# Reviewing a minibinder against UPF0102 protein TAGGR_1380

The target is the bacterial UPF0102 protein TAGGR_1380, or possibly one domain of it. The binder is a 63-residue minibinder.

Target sequence: MGRIDTGKEGEKLAIDYLLARGYKILEKNFRTNFGEIDIIAKHGKYIVIIEVKRRISENFGSPEIAVNQRKQEKLKKLALYYLCKLGKDYPVRFDVIAIKDKQIVHIENAFY

Starting binder: EDRLDFSEDEFAEFLAALQSGNPDAALRFIRRVARRSGGRRRRFALIIRLIRRFVRRFRRRER

Backbone model:
Amino acid sequence: MGRIDTGKEGEKLAIDYLLARGYKILEKNFRTNFGEIDIIAKHGKYIVIIEVKRRISENFGSPEIAVNQRKQEKLKKLALYYLCKLGKDYPVRFDVIAIKDKQIVHIENAFY
Amino acid sequence: EDRLDFSEDEFAEFLAALQSGNPDAALRFIRRVARRSGGRRRRFALIIRLIRRFVRRFRRRER
């Protein structure tokens, strides 16, 4: 429990940012018993798996915006799960949206 | 569209089989899901193609 419900605020900022740039939001807070994805969106032909990094205390070039190897593996497994449920073979992209004081940096293809 | 029929628990077991290098368990999942989804060769091929993409991404990281 935070003093501010920044989880909802951060997610809303990320979604508004994405909608403004032509993304279609497919899922928010996609949860399974083996992990979660913050946002799943579609942009052009891509299914885009998006990790939202909030409460960034440093400038946007800092290690705080990196997705560690264990989280990368989890997100890849979840992406496979999602594509299997859809029954379609879409190309997949993994992005990060980093938020500091309501400023956004969107890193496309943050990992693969 | 042709959604595939499987539970979260079944998929979690499949992931564990992949991570432990247990191809027989992974194949059991694939066959089970393909059978539930109509038993069509097309469904089996789709599942295989998706899994191969996933495995290739992991193996690139392990080099």
């Amino acid at each position: 429990m935070g003093r501010i419900d920044t989880g909802k605020e951060g997610e809303k900022l990320a979604i508004d940012y994405l909608l403004a740039r032509g993304y279609k939001i497919l899922e928010k807070n996609f949860r399974t018993n083996f992990g979660e994805i913050d946002i799943i969106a579609k942009h052009g032909k891509y299914i885009v798996i998006i990790e939202v990094k909030r409460r960034i205390s440093e400038n946007f070039g800092s290690p705080e915006i990196a997705v560690n190897q264990r989280k990368q593996e989890k997100l890849k497994k979840l992406a496979l799960y999602y594509l299997c449920k859809l029954g379609k073979d879409y190309p997949v992209r993994f992005d990060v949206i980093a938020i500091k004081d309501k400023q956004i940096v969107h890193i496309e293809n943050a990992f693969y | 569209e042709d959604r595939l029929d499987f539970s979260e628990d079944e998929f979690a077991e499949f992931l564990a089989a992949l991570q432990s290098g247990n191809p027989d368990a992974a194949l059991r999942f694939i066959r089970r899901v393909a059978r539930r989804s109509g038993g069509r060769r097309r469904r089996f091929a789709l599942i295989i193609r998706l899994i191969r993409r996933f495995v290739r991404r992991f193996r690139r990281r392990e080099r």

The target's site centers on a helical stretch from Q69 to L86, where L80, Y81, L83 and C84 lie among lysines. It also takes in the following loop, G87 to D89, the strand residues E27, R31 and T32, and loop residues N33 and F34. The binder meets it with its N-terminal loop and helices 1 and 3.

Every structure and binding verdict here comes from computation, not experiment. Each mutant is made from and compared with the baseline, the best design up to that point. Replacements are always in the binder.

## F11→L

F11, in binder helix 1, rests against target F34, L80 and Y81. Leucine is expected to hurt badly, and the mutant cannot be placed reliably on the target. Although still hydrophobic, it probably cannot fill the space as the flat ring does.

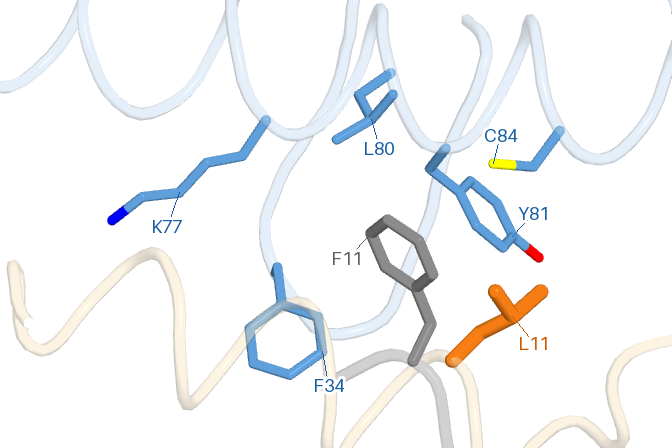
F11→L beside target F34, L80 and Y81, with the old side chain gray, the new one orange and target residues blue. The close-ups each come from a single predicted structure, whose polar contacts are dashed; some don't hold up in repeat predictions, and the text doesn't count them.

## L4→Q and F14→Q

Binder loop residue L4 contacts target C84, while F14 in helix 1 only grazes target L80. The pair is expected to hurt, leaving the binding mode uncertain. Polar amides may weaken packing at the interface or within the binder, but neither can be singled out.

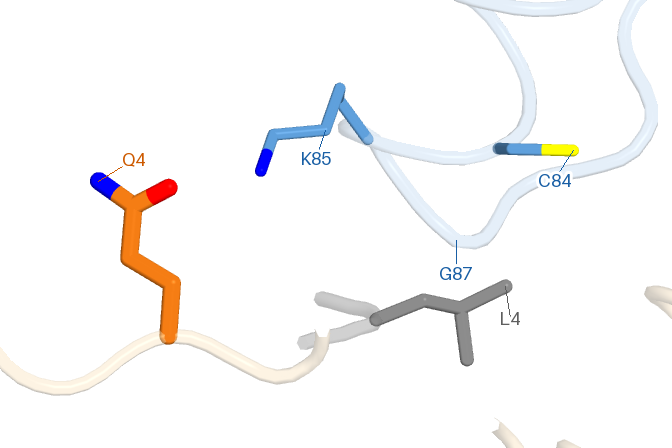
L4→Q near target C84, K85 and G87, with the mutant laid onto the earlier pose.

## R49→M and F54→W

In binder helix 3, R49 forms a salt bridge with target D89, and F54 lies against target K76 and L80. These replacements are expected to hurt, and no dependable pose emerges. The lost charge, the bulkier ring or both could be responsible.

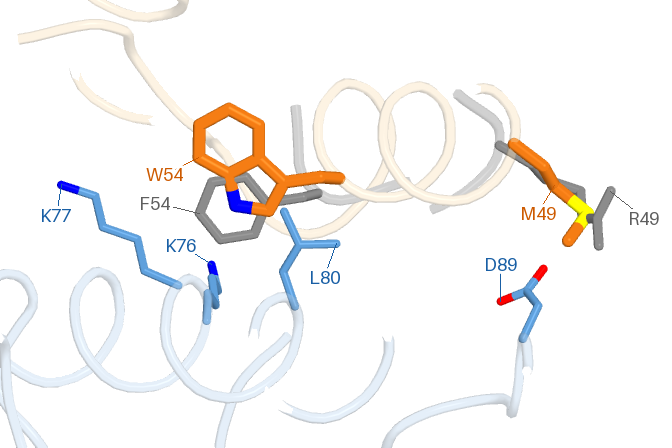
R49→M and F54→W with target K76, L80 and D89.

## F54→Y

Here only binder F54, against target K76 and L80, is replaced. Tyrosine is expected to make little difference, so the baseline stands. Y54 keeps those neighbors and reaches target K77, suggesting that this lysine-lined edge has room for a hydroxyl.

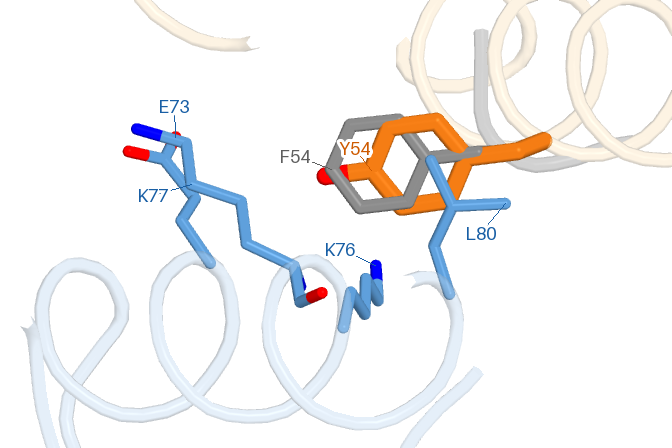
F54→Y beside target K76, K77 and L80.

## R49→I

Binder R49, the partner of target D89, now changes alone. Isoleucine is expected to hurt, and the pose is unresolved. Like methionine, it cannot pair with a carboxylate, so the missing salt bridge plausibly contributes to both setbacks.

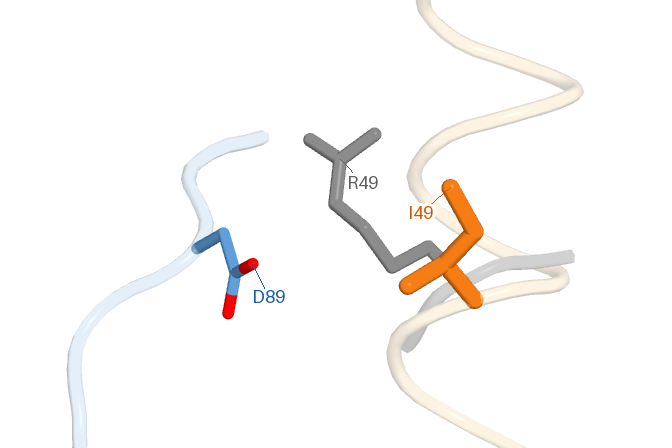
R49→I opposite target D89.

## F11→I and A12→L

Binder F11 sits on target F34, L80 and Y81, and its neighbor A12 brushes target N33 and F34. This mutant is expected to hurt severely and has no trustworthy placement. Losing the F11 ring could account for that, so little is learned about position 12.

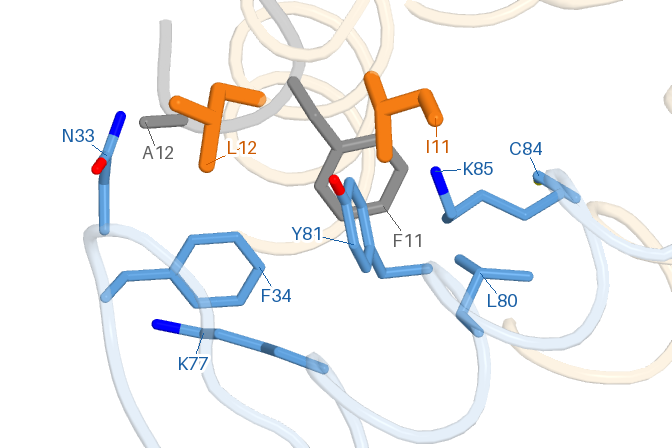
F11→I and A12→L near target N33, F34, L80 and Y81.

## A12→F and F54→Y

Binder A12 hardly reaches target N33 and F34, while F54 leans on target K76 and L80. Together the replacements are expected to help, and both enter the baseline.

F12 spreads across target T32, F34, K77, L78 and Y81, and Y54 again adds target K77. Binder F11 trades target F34 for C84, while binder L15 leaves F34 and L4 leaves C84. Since Y54 alone changed little, the gain probably comes from F12 covering nonpolar surface that alanine left open.

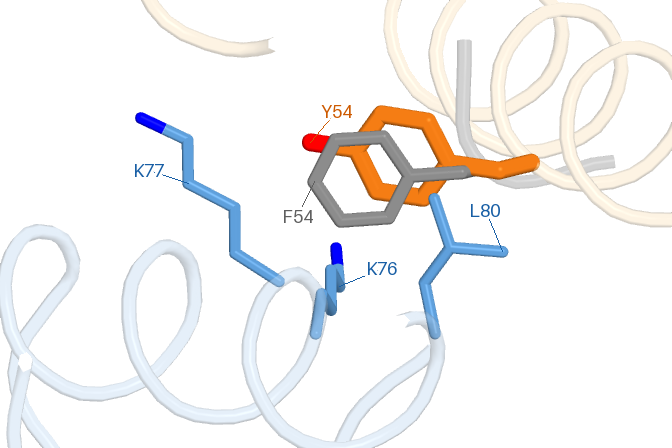
F54→Y against target K76, K77 and L80.

## E8→D and L50→A

E8, in binder helix 1, contacts target T32 and Y81 and hydrogen-bonds to the backbone of target N33. L50, in helix 3, nestles against target L83, C84 and D89. Shortening both is expected to hurt and leaves the docking uncertain. Aspartate may fall short of the hydrogen bond, or alanine may leave a cavity.

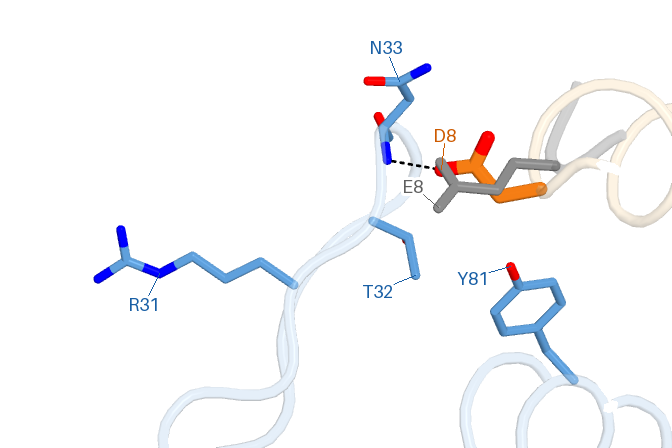
E8→D near target T32, N33 and Y81.

## F6→Y and R61→A

Binder loop residue F6 covers target Y81 and C84. R61, late in helix 3, hydrogen-bonds to the backbone of target Y112 but sits near the like charge of target K76. The expected effect is about neutral, and neither replacement is kept.

Y6 only skims its former partners, A61 grazes target Q69, and binder L4 picks up target Y81. Relief of charge repulsion might offset the lost contacts.

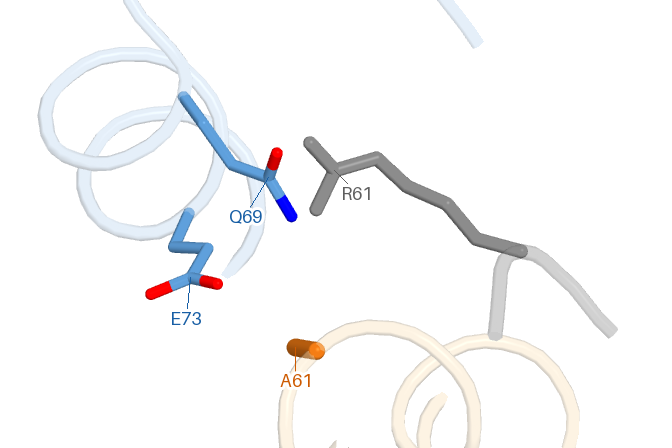
R61→A near target Q69 and E73, with the old binder laid onto the new pose.

## L4→V

In the current baseline, binder L4 rests on target K85. Valine is expected to help and is carried forward. V4 makes only slight contact with that lysine, and binder R61 is no longer close to target K76. The contacts offer no clear explanation, though a β-branched residue might steady the loop.

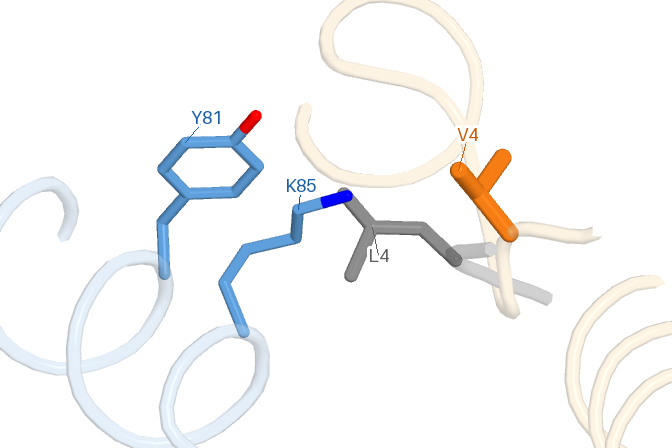
L4→V beside target Y81 and K85.

## E8→M and F11→W

Binder E8 touches target T32 and Y81 and bonds to the N33 backbone, while F11 lies on target L80, Y81 and C84. A large loss is predicted: this pair is expected to hurt.

M8 spreads over target T32, F34, L78 and Y81 without the N33 bond. W11 keeps target Y81 and hydrogen-bonds to the K77 backbone, but gives up L80 and C84. Binder F12 also loses target Y81. The larger ring may disturb the central packing, although methionine could share the blame.

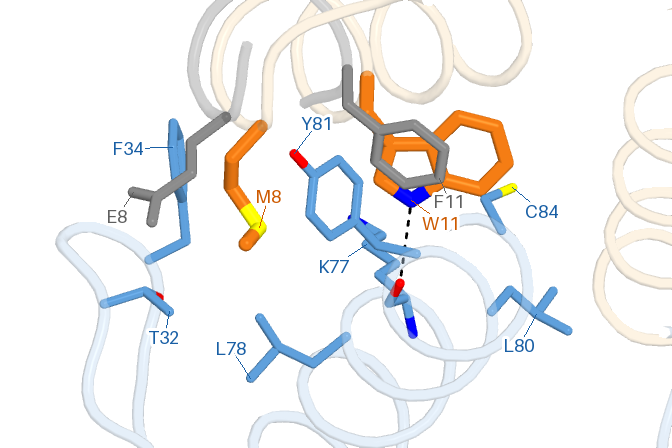
E8→M and F11→W among target T32, F34, K77, L80 and Y81.

## F6→T and R43→I

Binder F6 lies across target Y81, C84 and K85, and R43 in helix 3 hydrogen-bonds to the backbone of target K85. The combination is expected to hurt. T6 scarcely reaches target Y81, and I43 has no lasting contact. Binder V4 moves onto target C84 as I47 leaves it. Either the lost ring or the lost hydrogen bond could explain the decline.

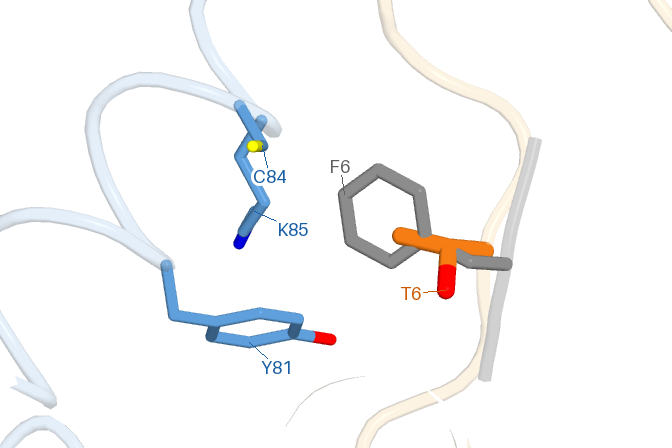
F6→T near target Y81, C84 and K85.

## L46→N and R52→L

In binder helix 3, L46 meets target G87, K88 and D89, whereas R52 has no consistent target partner. These replacements are expected to help, and the mutant becomes the baseline.

N46 keeps the loop contacts and adds a hydrogen bond to the backbone of target G87. A small amide plausibly suits this polar loop. L52 stays off the interface but could favor the binder's helix, so the credit cannot be divided.

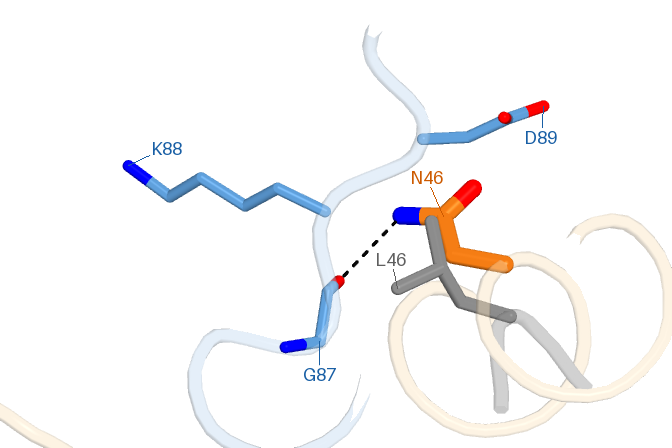
L46→N against target G87, K88 and D89.

## F11→L and F12→Y

Binder F11 contacts target L80, Y81 and C84, and F12 contacts target F34, K77 and Y81. Changing both is expected to hurt greatly, and no reliable complex is predicted. Leucine at 11 already fared badly alone, so the effect of Y12 remains unknown.

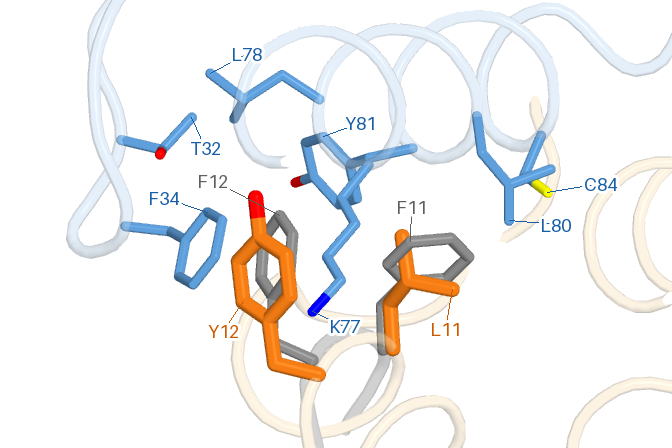
F11→L and F12→Y near target F34, K77, L80, Y81 and C84.

## F11→N and I47→M

Binder F11 sits on target L80, Y81 and C84, and I47 in helix 3 also touches C84. Here the replacements are expected to hurt heavily, with the pose left in doubt. Asparagine is probably too small and polar for this patch, and the contribution of M47 cannot be separated.

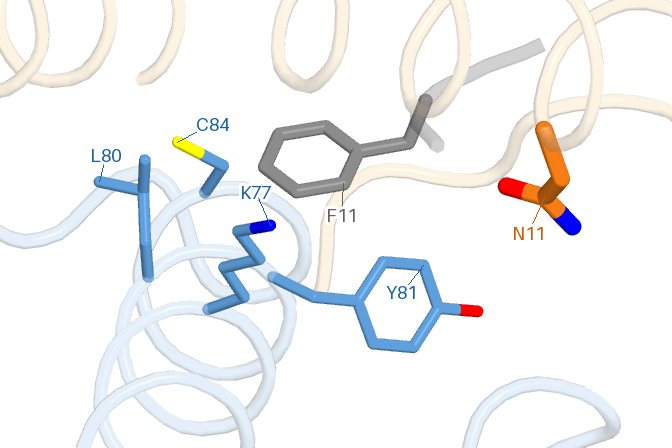
F11→N by target L80, Y81 and C84, with the mutant laid onto the earlier pose.

## N46→F and L50→Y

Binder N46 bonds to the backbone of target G87 and touches K88 and D89, while L50 fits against target L83, C84 and D89. The two rings are expected to hurt by a wide margin.

F46 retains only target D89. Y50 trades target C84 for L80, and binder R49 loses its salt bridge to target D89. The added bulk may push helix 3 out of register with the target's loop.

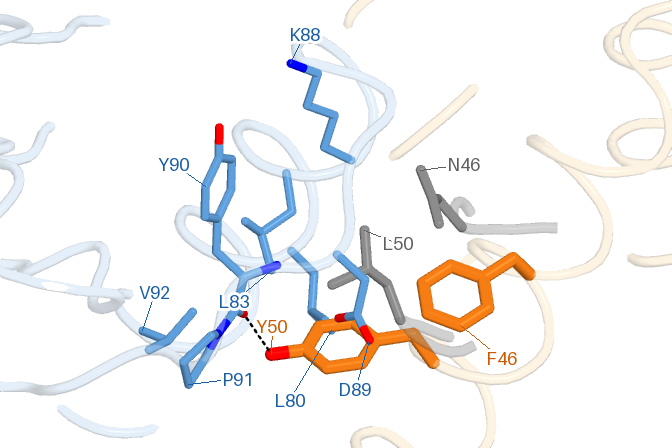
N46→F and L50→Y near target L80, L83, K88 and D89.

## A16→S and F58→E

Neither A16 in binder helix 1 nor F58 in helix 3 holds a steady contact, although F58 started out against target E73, K76 and K77. This pair is expected to help, and both replacements join the baseline.

S16 remains free of the target, and E58 just reaches target K76. Negative charge may suit the nearby lysines, but such faint contact does not establish the cause.

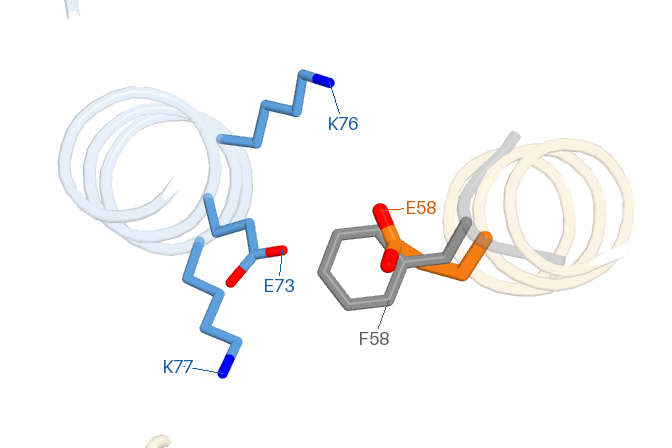
F58→E near target E73, K76 and K77.

## R3→M and F6→L

Binder loop residue R3 forms a salt bridge with target E27 and lies along K85 and L86. Binder F6 covers target Y81, C84 and K85, with a backbone hydrogen bond to K85. The mutant is expected to hurt.

M3 gives up the salt bridge and adds target Y82. L6 keeps its neighbors, but its backbone bond shifts to target Y81. Binder V4 loses its backbone bond to target K85, and binder R61 its salt bridge to target E73. The loop may be less well seated.

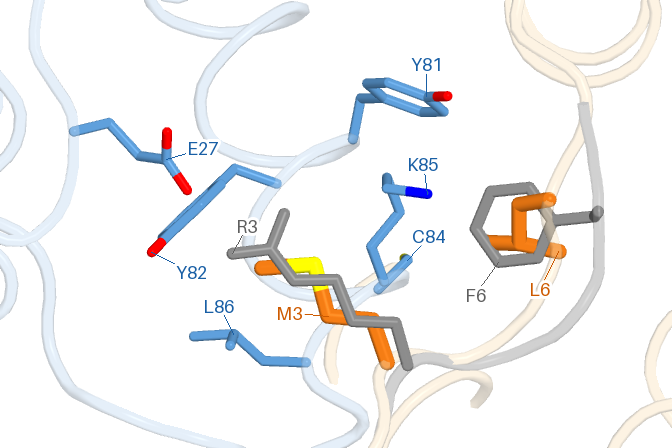
R3→M and F6→L with target E27, Y81, Y82 and K85.

## R3→M

This time only binder R3, which contacts target E27, K85 and L86, is replaced. Methionine is expected to leave binding about the same, and the baseline is unchanged. M3 touches only target K85. The E27 salt bridge thus seems dispensable, which points to F6→L as the likelier cause of the previous decline.

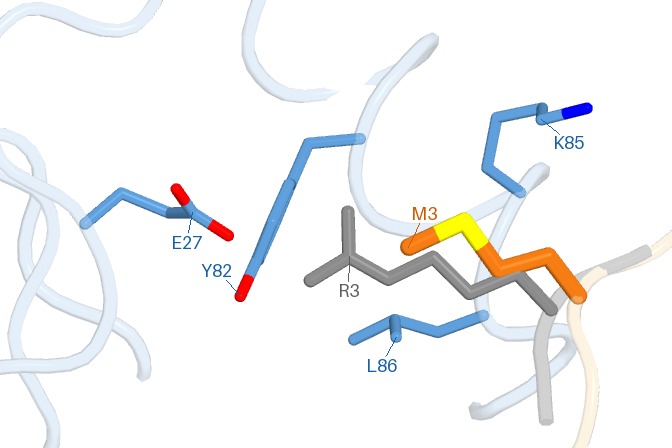
R3→M near target E27, K85 and L86.

## What the predictions favor

The best design carries L4→V, A12→F, A16→S, L46→N, R52→L, F54→Y and F58→E. It is predicted to bind far better than the starting design, with a confidently modelled interface.

Final binder: EDRVDFSEDEFFEFLSALQSGNPDAALRFIRRVARRSGGRRRRFANIIRLILRYVRRERRRER

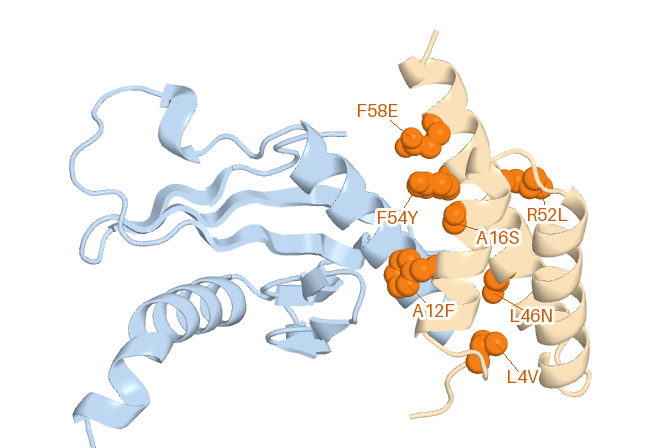
The whole final complex, with the target pale blue, the binder pale orange and side chains that differ from the start as orange spheres.

The predictions favor phenylalanines around target Y81. Binder F11, on target L80, Y81 and C84, looks least negotiable: every mutant lacking it fares far worse, whether the substitute is aliphatic, polar or a larger ring. Binder F12 extends the cover to target F34 and K77. Binder position 6 also seems to prefer a ring, with tyrosine tolerated in the one pairing tried. Nearby, valine is favored over leucine at position 4, and E8 is worth keeping for its bond to target N33.

Along binder helix 3, the models favor arginine at 49 facing target D89, which binder R53 also pairs with. On evidence from paired replacements, they prefer a small polar residue at 46 for the target G87 backbone and leucine at 50 against target L83 and C84. Position 54 accepts phenylalanine or tyrosine, and 58 accommodates glutamate near the target's lysines.

The changes to avoid are replacing binder F11, putting a nonpolar residue at 49, shrinking F6, and crowding positions 46 and 50 with rings together.